The target was a metalloregulator of the ArsR/SmtB transcription factor family from Agrococcus, possibly a single domain of the full protein. Its binding site was a largely helical surface formed by two stretches, one near each end of the chain.

Target sequence: MSEVLRKESEDDRVFKALASPIRRRMLDELKASEKTTGALCEALPELDRTTVLQHLRVLEDAALVTGRKVGRERHLSLSPMPIKRIHDRWIGDYMRAAVELFGELDAD

The starting design was a three-helix minibinder of 90 residues: SKLKEKLKKMFLDIIPKMGEFIILLFIGKGSDDEKEREELYDKAIDIYFEIRDESEELIEFLEKTGYDRIAKKVESLMAHFFDEYAKLLQ

A model of the two together, with the target as the first chain:
């Protein structure tokens, strides 16, 4: 029960985080390369720093972005785990069906 | 065999598109912006037709190469997928 509700809440956070074109652009930047917070802000010059940080918090709350401290800077990277979790939850049945059908094909 | 590997590859190429379709539907569901939601659903519709066309090609190829029982199972699986998710595009 509570694990099911926690998974639904985590997935809802991911979908809400992905529902912004600004946040999707931020993810595209991090997909290309790991970036410091400052470099991410520079990649989005049409936005002020406060706005970028607000979006970054939403992405981090959804676990789509992780940060690690390297010296005085914070390095941001894309995390694929929430996307993989959603894929496994929603596509897993179809993947299992494919594996079963492959077994039938091989048994010919 | 080369035939069996081709058939498996055709099915495996469809799976990622099914995932992309589902993700776009739920991102659209979470959007507060009507125009953005329409764009996301438009992309999902494009992928829907790719999945449909590719699955029909796979089913036809399975039938032509003597795998009618497997073709029927793929057809049922794809019908279930479309029934489950396509109505969210309205």

All structures were predicted, and every effect was derived by comparing computed interfaces rather than by measurement.

In the starting model, binder helix 1 ran along the site from target L105 and F102, past Y94 and W90, to F15 and A19. Helix 3 lay beside it against the target's C-terminal stretch, while helix 2 reached target P21 and R24. Each step mutated the running best, initially this design.

Step 1 made E36Q, which in silico should not appreciably alter affinity. In binder helix 2, the glutamate had rested against target P21 and formed a salt bridge with R24. The neutral glutamine instead hydrogen-bonded to the backbone of target A19. One polar contact apparently compensated for the other, and the starting design was retained.

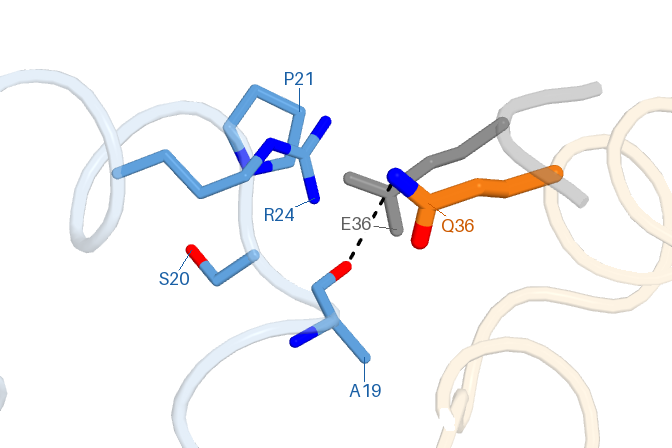
E36Q is shown near target A19, P21 and R24, with the old side chain in gray, the new one in orange and target residues in blue. These views use one predicted model apiece and draw its polar contacts as dashes; a bond that most other predictions lack is treated as absent in the text.

Step 2 made G30M, which improved predicted affinity. Lacking a side chain, this helix 1 glycine had only grazed target A19, whereas methionine lay against target D12, F15 and K16. Binder I27 also gained contact with target F15, although binder R69 lost its salt bridge to target E104. The long, flexible side chain probably helped by covering unused surface, including an aromatic ring. G30M entered the running best.

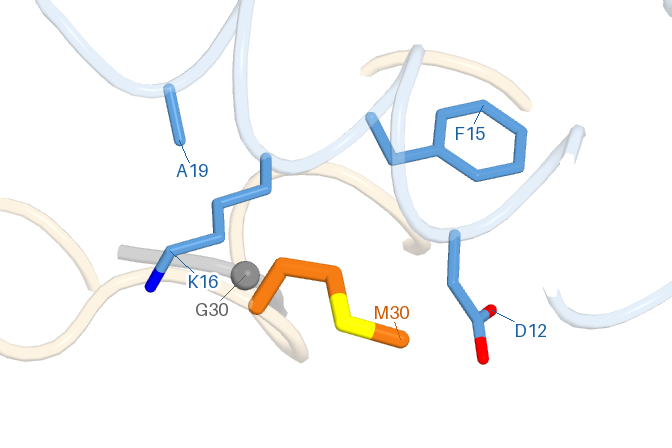
G30M is shown with target D12, F15, K16 and A19.

Step 3, M18K+I27H+K73E, underperformed the running best by a wide computed margin and could not be placed reliably on the target. Binder M18 had contacted target Y94, and I27 had covered target F15, L18 and A19, so both mutations brought polar groups to hydrophobic contacts. In helix 3, K73E put a negative charge where lysine had paired with target E104. Any of these could have done the damage, and the set was discarded.

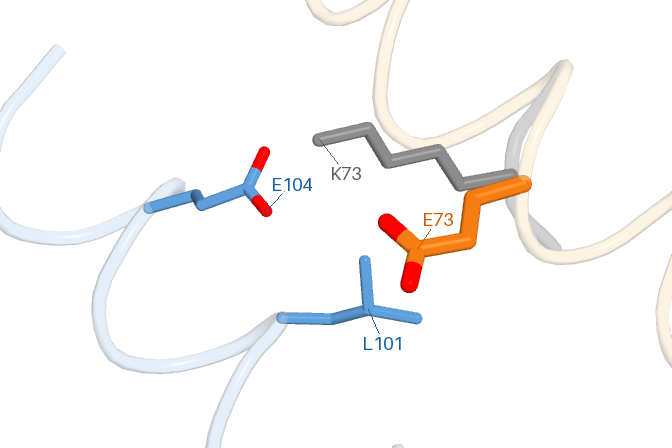
K73E is shown near target L101 and E104, with the variant laid onto the earlier design's pose.

In step 4, bearing G19A+E36K+F81L, the binder was predicted to bind much less strongly, again without a dependable pose. Binder G19 had lain just within reach of target H87 and I91, where even a methyl group might crowd. E36K placed a positive charge near target R24, and F81L removed an aromatic neighbor of target Y94. Their effects could not be separated, and none was kept.

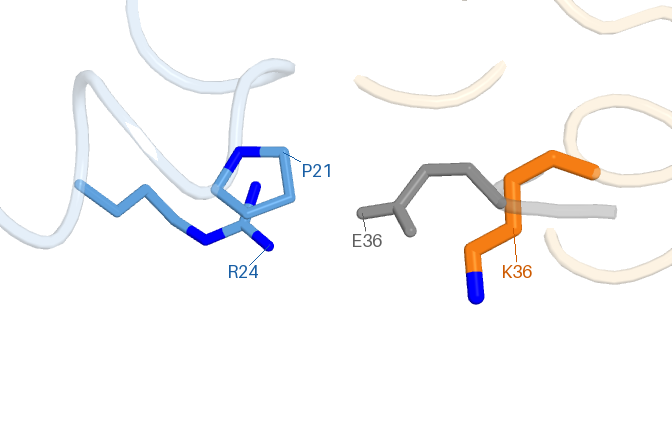
E36K is shown with target P21 and R24.

Step 5 introduced K8I+F11M+M18L, with which affinity was expected to decrease. Binder K8 had laid its hydrocarbon stem along target F102 and L105 while its charged tip paired with D106; isoleucine kept only the F102 contact. M11 retained target A98 and L101 but exchanged F102 for Y94, and binder L18 still met target Y94. Contacts elsewhere shifted both ways. The lost ion pair was one plausible cause, and the set was rejected.

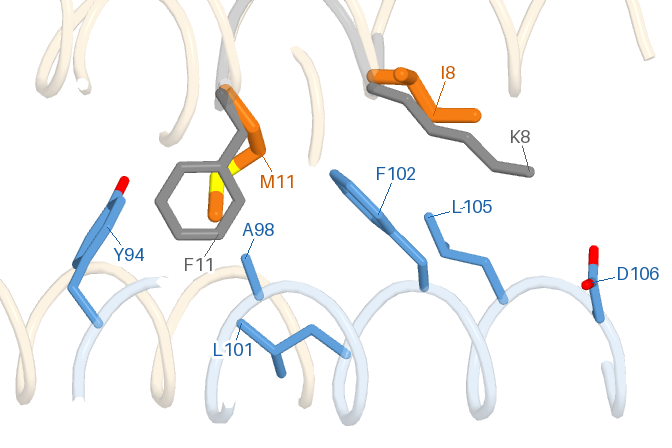
F11M and K8I are shown with target Y94, A98, L101, F102, L105 and D106.

Step 6 tested I70T, and the computed verdict was neutral for binding. This helix 3 isoleucine had been seated against target E104 and L105, whereas the smaller, more polar threonine only brushed L101 and L105. The contacts did not explain why the looser fit cost so little. The running best kept I70.

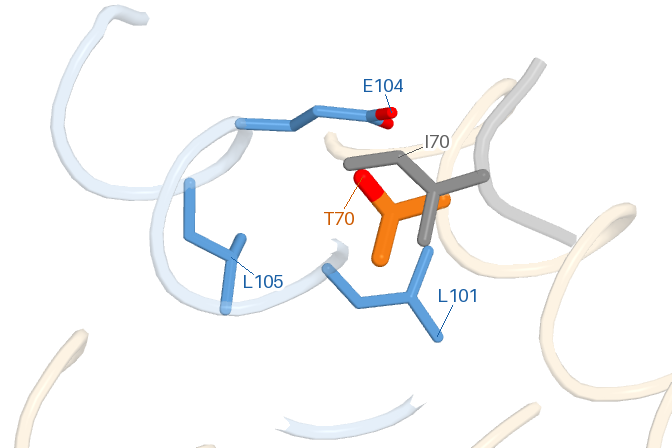
I70T is shown with target L101, E104 and L105.

Step 7 made K8I alone, which in silico should lower affinity. The variant had no reliable pose, so its new contacts were unknown. Isoleucine, being shorter and uncharged, could not reproduce the lysine's salt bridge to target D106. This mutation was sufficient for a predicted loss, which suggested that it had contributed in step 5. Lysine stayed.

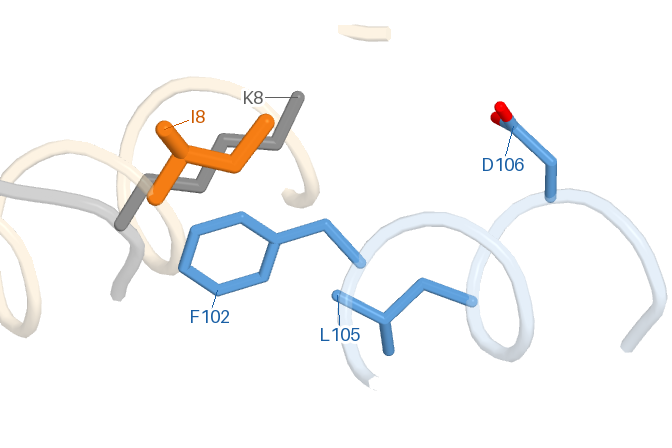
K8I is shown with target F102, L105 and D106.

Step 8, L7M+K8L+I27Y, greatly weakened predicted affinity and left the binding arrangement uncertain. L7M changed a hydrophobic neighbor of target L105, and K8L again removed the charge facing target D106. I27Y brought a large, rigid ring to the contact with target F15, L18 and A19. Crowding there may have compounded the loss of lysine, but no cause was isolated and nothing was carried forward.

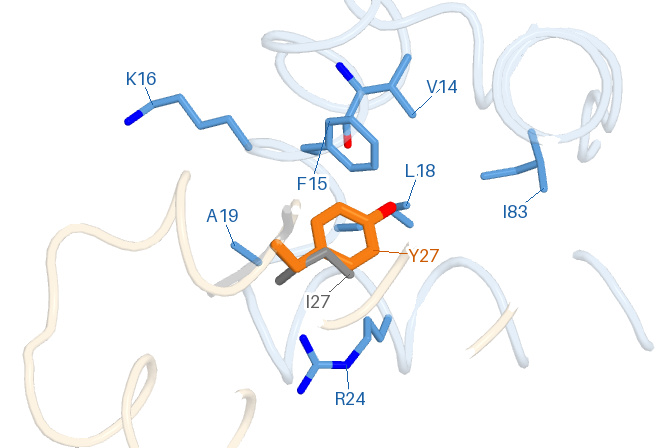
I27Y is shown near target F15, L18, A19 and R24, with the variant laid onto the earlier design's pose.

Step 9, L12Y+F26Y+I70A, fell below the running best in the prediction and also lacked a trustworthy pose. Binder L12 had touched target M95 and F102, and F26 had touched target F15 and W90. Each tyrosine added a hydroxyl group, which is costly to bury without a partner, while alanine shortened the side chain facing target E104 and L105. These remained possible explanations only, and the set was dropped.

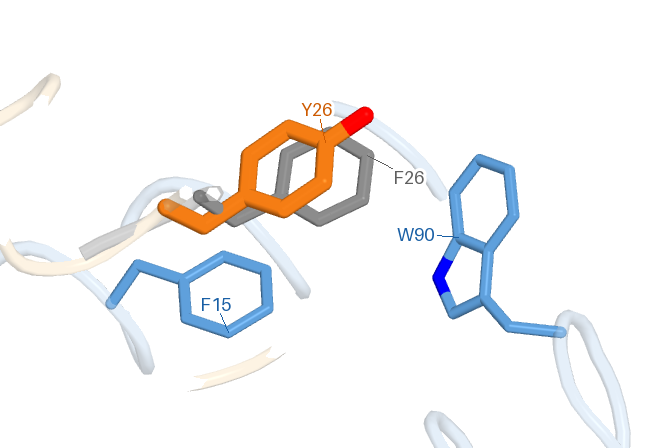
F26Y is shown with target F15 and W90.

In step 10, bearing F11M alone, the binder was predicted to bind with essentially unchanged strength. Methionine preserved the phenylalanine's contacts with target L101 and F102 but not A98. Binder I27 also slipped from target F15, and L77 from Y94. An aromatic ring thus seemed dispensable here when another sizable hydrophobic group replaced it, further implicating K8I in step 5. F11 was retained.

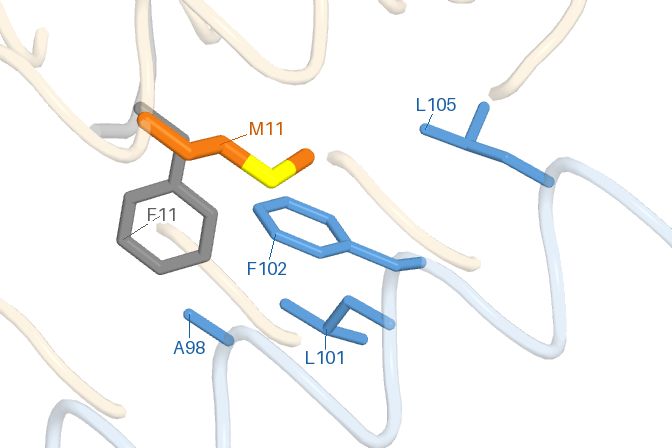
F11M is shown with target A98, L101, F102 and L105.

Step 11 introduced I22F+F26M+I27M, with which affinity was expected to increase greatly. All three lay in helix 1. Binder I22 had contacted target W90, but phenylalanine reached both W90 and F15. M26 kept target F15 while giving up W90, and M27 added target R24 to its existing contacts with F15, L18 and A19. In helix 2, binder E36 and L40 settled against target A19.

The gain came even though binder E36 lost its salt bridge to target R24 and binder K43 approached that like charge. A ring spanning two target aromatics, with flexible methionines beside it, probably fitted the surface better, though no single mutation could be credited. All three joined G30M in the running best.

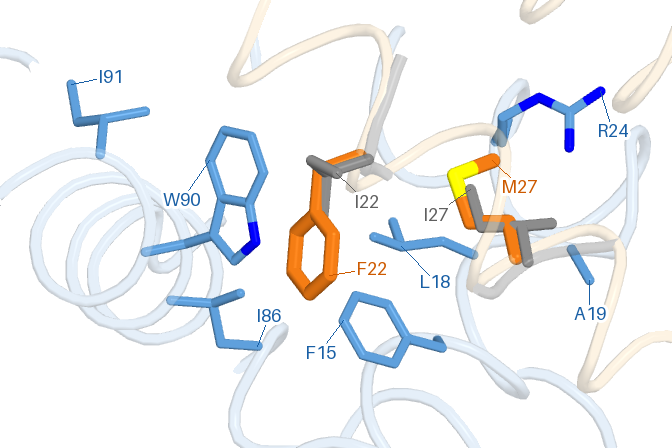
I27M and I22F are shown with target F15, L18, A19, R24, I86, W90 and I91.

Step 12 applied I70T to this new background, and the computed verdict was destabilizing for binding. Threonine again loosened the isoleucine's contact with target E104 and L105, only skimming L105 and D108. Farther away, binder I23 lost contact with target F15. The contacts did not clearly explain the difference from step 6, but a mutation's predicted effect evidently could depend on the surrounding sequence. I70 stayed.

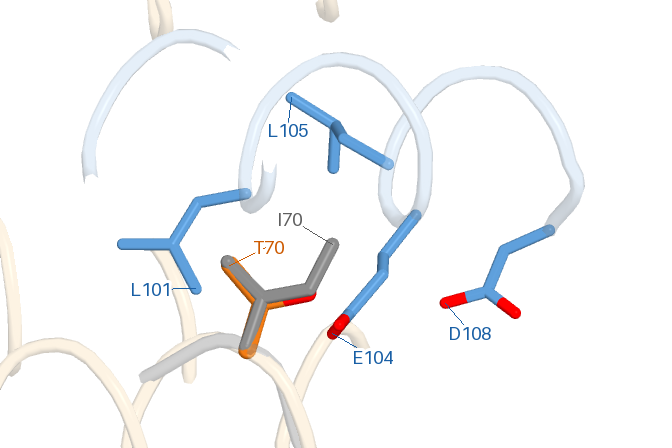
I70T is shown with target L101, E104, L105 and D108.

Step 13 made H80D, which in silico should leave affinity about the same. By now this helix 3 histidine made only glancing contact with target Y94, and aspartate had no persistent target partner. The position seemed peripheral enough to tolerate a charge. The mutation was not adopted.

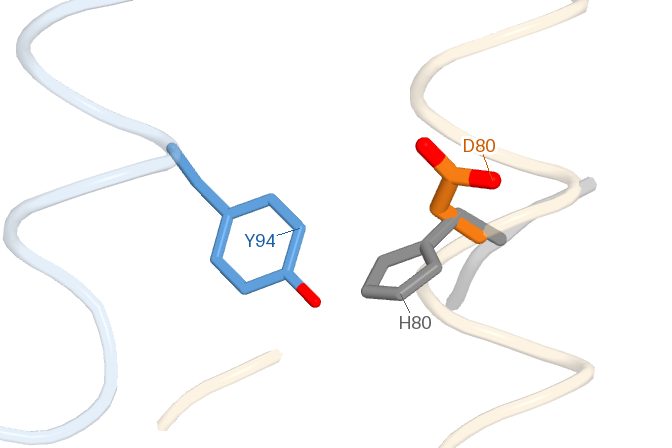
H80D is shown with target Y94.

Step 14, G19L+I23D+Y85V, sharply reduced predicted affinity and yielded no credible pose. Leucine added bulk where binder G19 had lain close to target H87, W90 and I91. Aspartate put a charge where I23 had rested on target F15 and H87, and valine replaced a tyrosine at the edge of target W90. Crowding and charge burial were both plausible, and the set was rejected.

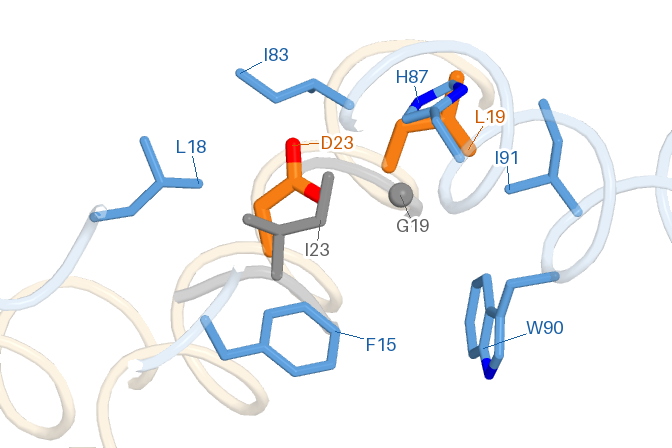
I23D and G19L are shown near target F15, H87, W90 and I91, with the variant laid onto the earlier design's pose.

Step 15, M18Q+I23Y+L40E, trailed far behind the running best in the prediction, with no well-defined placement. Binder M18, I23 and L40 had made hydrophobic contacts with target Y94, F15 and A19, respectively. Each replacement added a polar or charged group, and tyrosine also added bulk. Together they probably suited this nonpolar surface poorly, and none was kept.

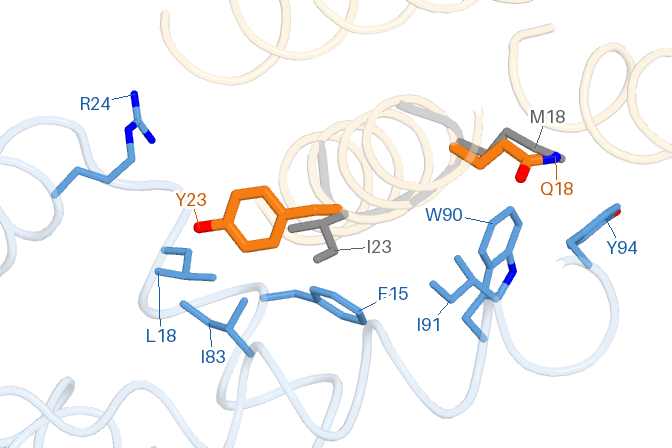
M18Q and I23Y are shown near target F15, W90, I91 and Y94, with the variant laid onto the earlier design's pose.

In step 16, bearing K4A+Y67F+Y85W, the binder was predicted to bind far less strongly. Binder K4 had lain against target L105 and hydrogen-bonded to its backbone, whereas alanine merely grazed L105 and D106. In the binder's loop, F67 preserved the contact with target L105, but W85 lost the tyrosine's light touch on target W90. Binder I23 and M27 also left target F15, and K8 left L105. Despite a restored salt bridge to target R24, both ends of the interface seemed to loosen, and the set was discarded.

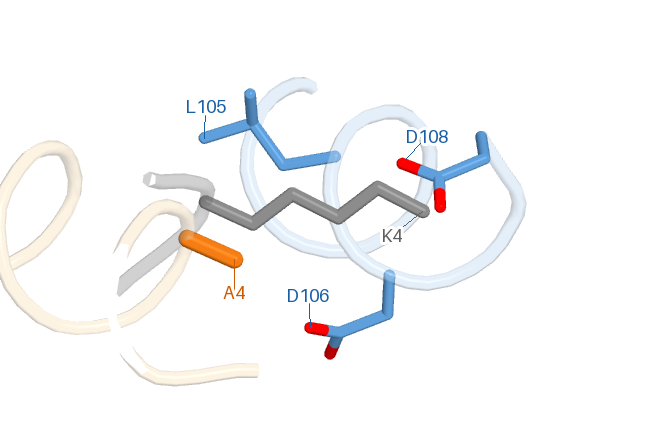
K4A is shown with target L105, D106 and D108.

Step 17 introduced K8Q+Y67F+Y85T, with which affinity was expected to fall. Glutamine kept target F102 but lost L105 and the salt bridge to D106, which binder K4 took up instead. F67 still met target L105, T85 made no lasting contact, and binder I23 lost target F15. The result agreed with a preference for lysine at position 8, although the other mutations may have contributed. The running best was unchanged.

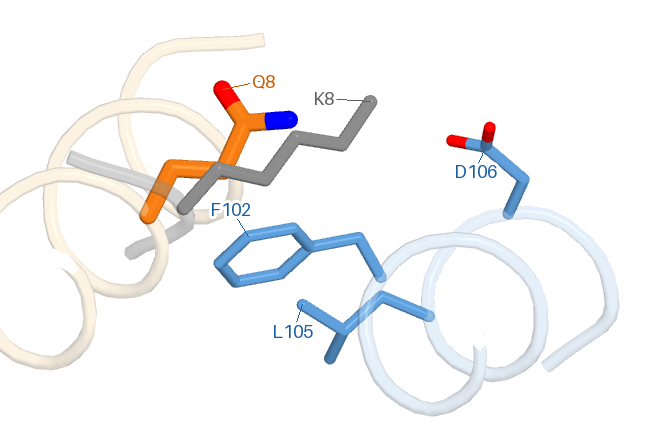
K8Q is shown with target F102, L105 and D106.

Step 18 tested L7M+P16E+I23M, and the computed verdict was stabilizing for binding. M7 kept the leucine's contact with target L105, while M23 kept target F15 and released H87. Binder P16 had scarcely reached target H87, and glutamate had no steady partner. No new contact explained the gain. Removing proline may have regularized helix 1, or the methionines may have fitted more easily. All three entered the running best.

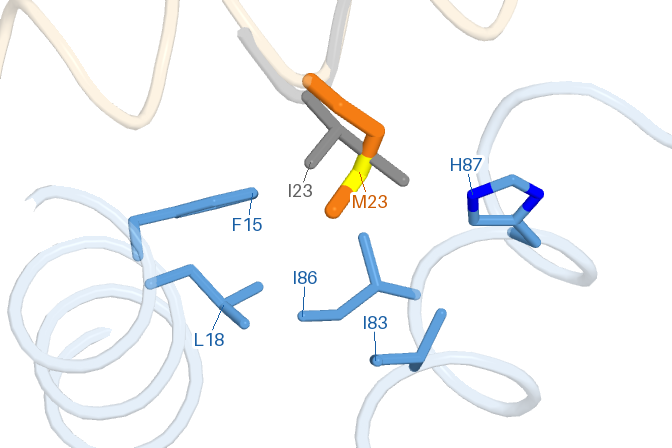
I23M is shown with target F15, L18, I83, I86 and H87.

Step 19 made L3I+L77I+E84R, which in silico should make little difference to affinity. Binder position 3 remained clear of the target. I77 added target L101 to the leucine's contacts with Y94 and A97, while R84 only brushed target W90 and Y94. Further contacts appeared, including a hydrogen bond from binder H80 to target Y94, but more contacts did not amount to a predicted gain. The set was not adopted.

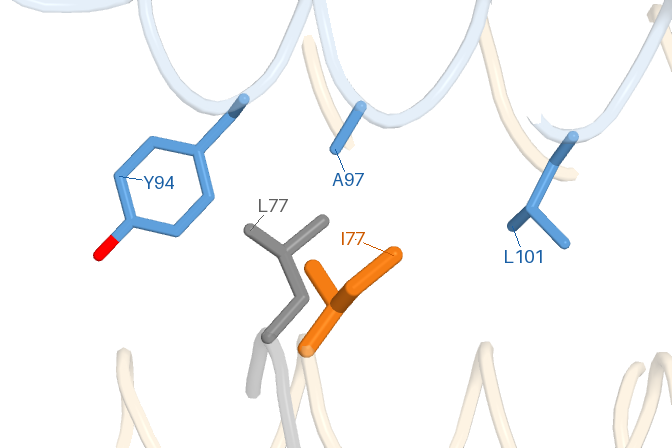
L77I is shown with target Y94, A97 and L101.

The best design overall was that of step 18, carrying L7M+P16E+I22F+I23M+F26M+I27M+G30M, all in helix 1. It was predicted to bind far more strongly than the start, with a confidently modelled interface.

Final sequence: SKLKEKMKKMFLDIIEKMGEFFMLLMMGKMSDDEKEREELYDKAIDIYFEIRDESEELIEFLEKTGYDRIAKKVESLMAHFFDEYAKLLQ

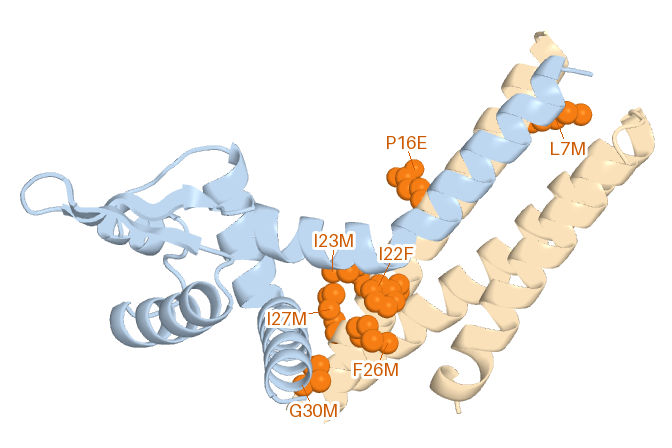
The final complex is shown with the target in pale blue, the binder in pale orange and the side chains that differ from the start as orange spheres.

For this target, the predictions favored hydrophobic coverage around target F15, with phenylalanine at binder position 22 reaching across to W90 and flexible methionines at 23, 26, 27 and 30. Only G30M was shown to help on its own. Nonpolar side chains at binder 11, 12, 15, 18, 77 and 81 covered the target surface from W90 to F102. At the far end, the favored arrangement had binder K8 paired with target D106, K4 bonding to the nearby backbone, K73 paired with target E104, and M7 and I70 against target L105.

The predictions argued most directly against replacing K8 and, in the improved background, against exchanging I70 for threonine. Combined mutations also counselled against polar groups at the hydrophobic contacts, tyrosine at 23 or 27, and any enlargement of G19, though these were never tested singly. The salt bridge to target R24 and the histidine at binder position 80 appeared dispensable.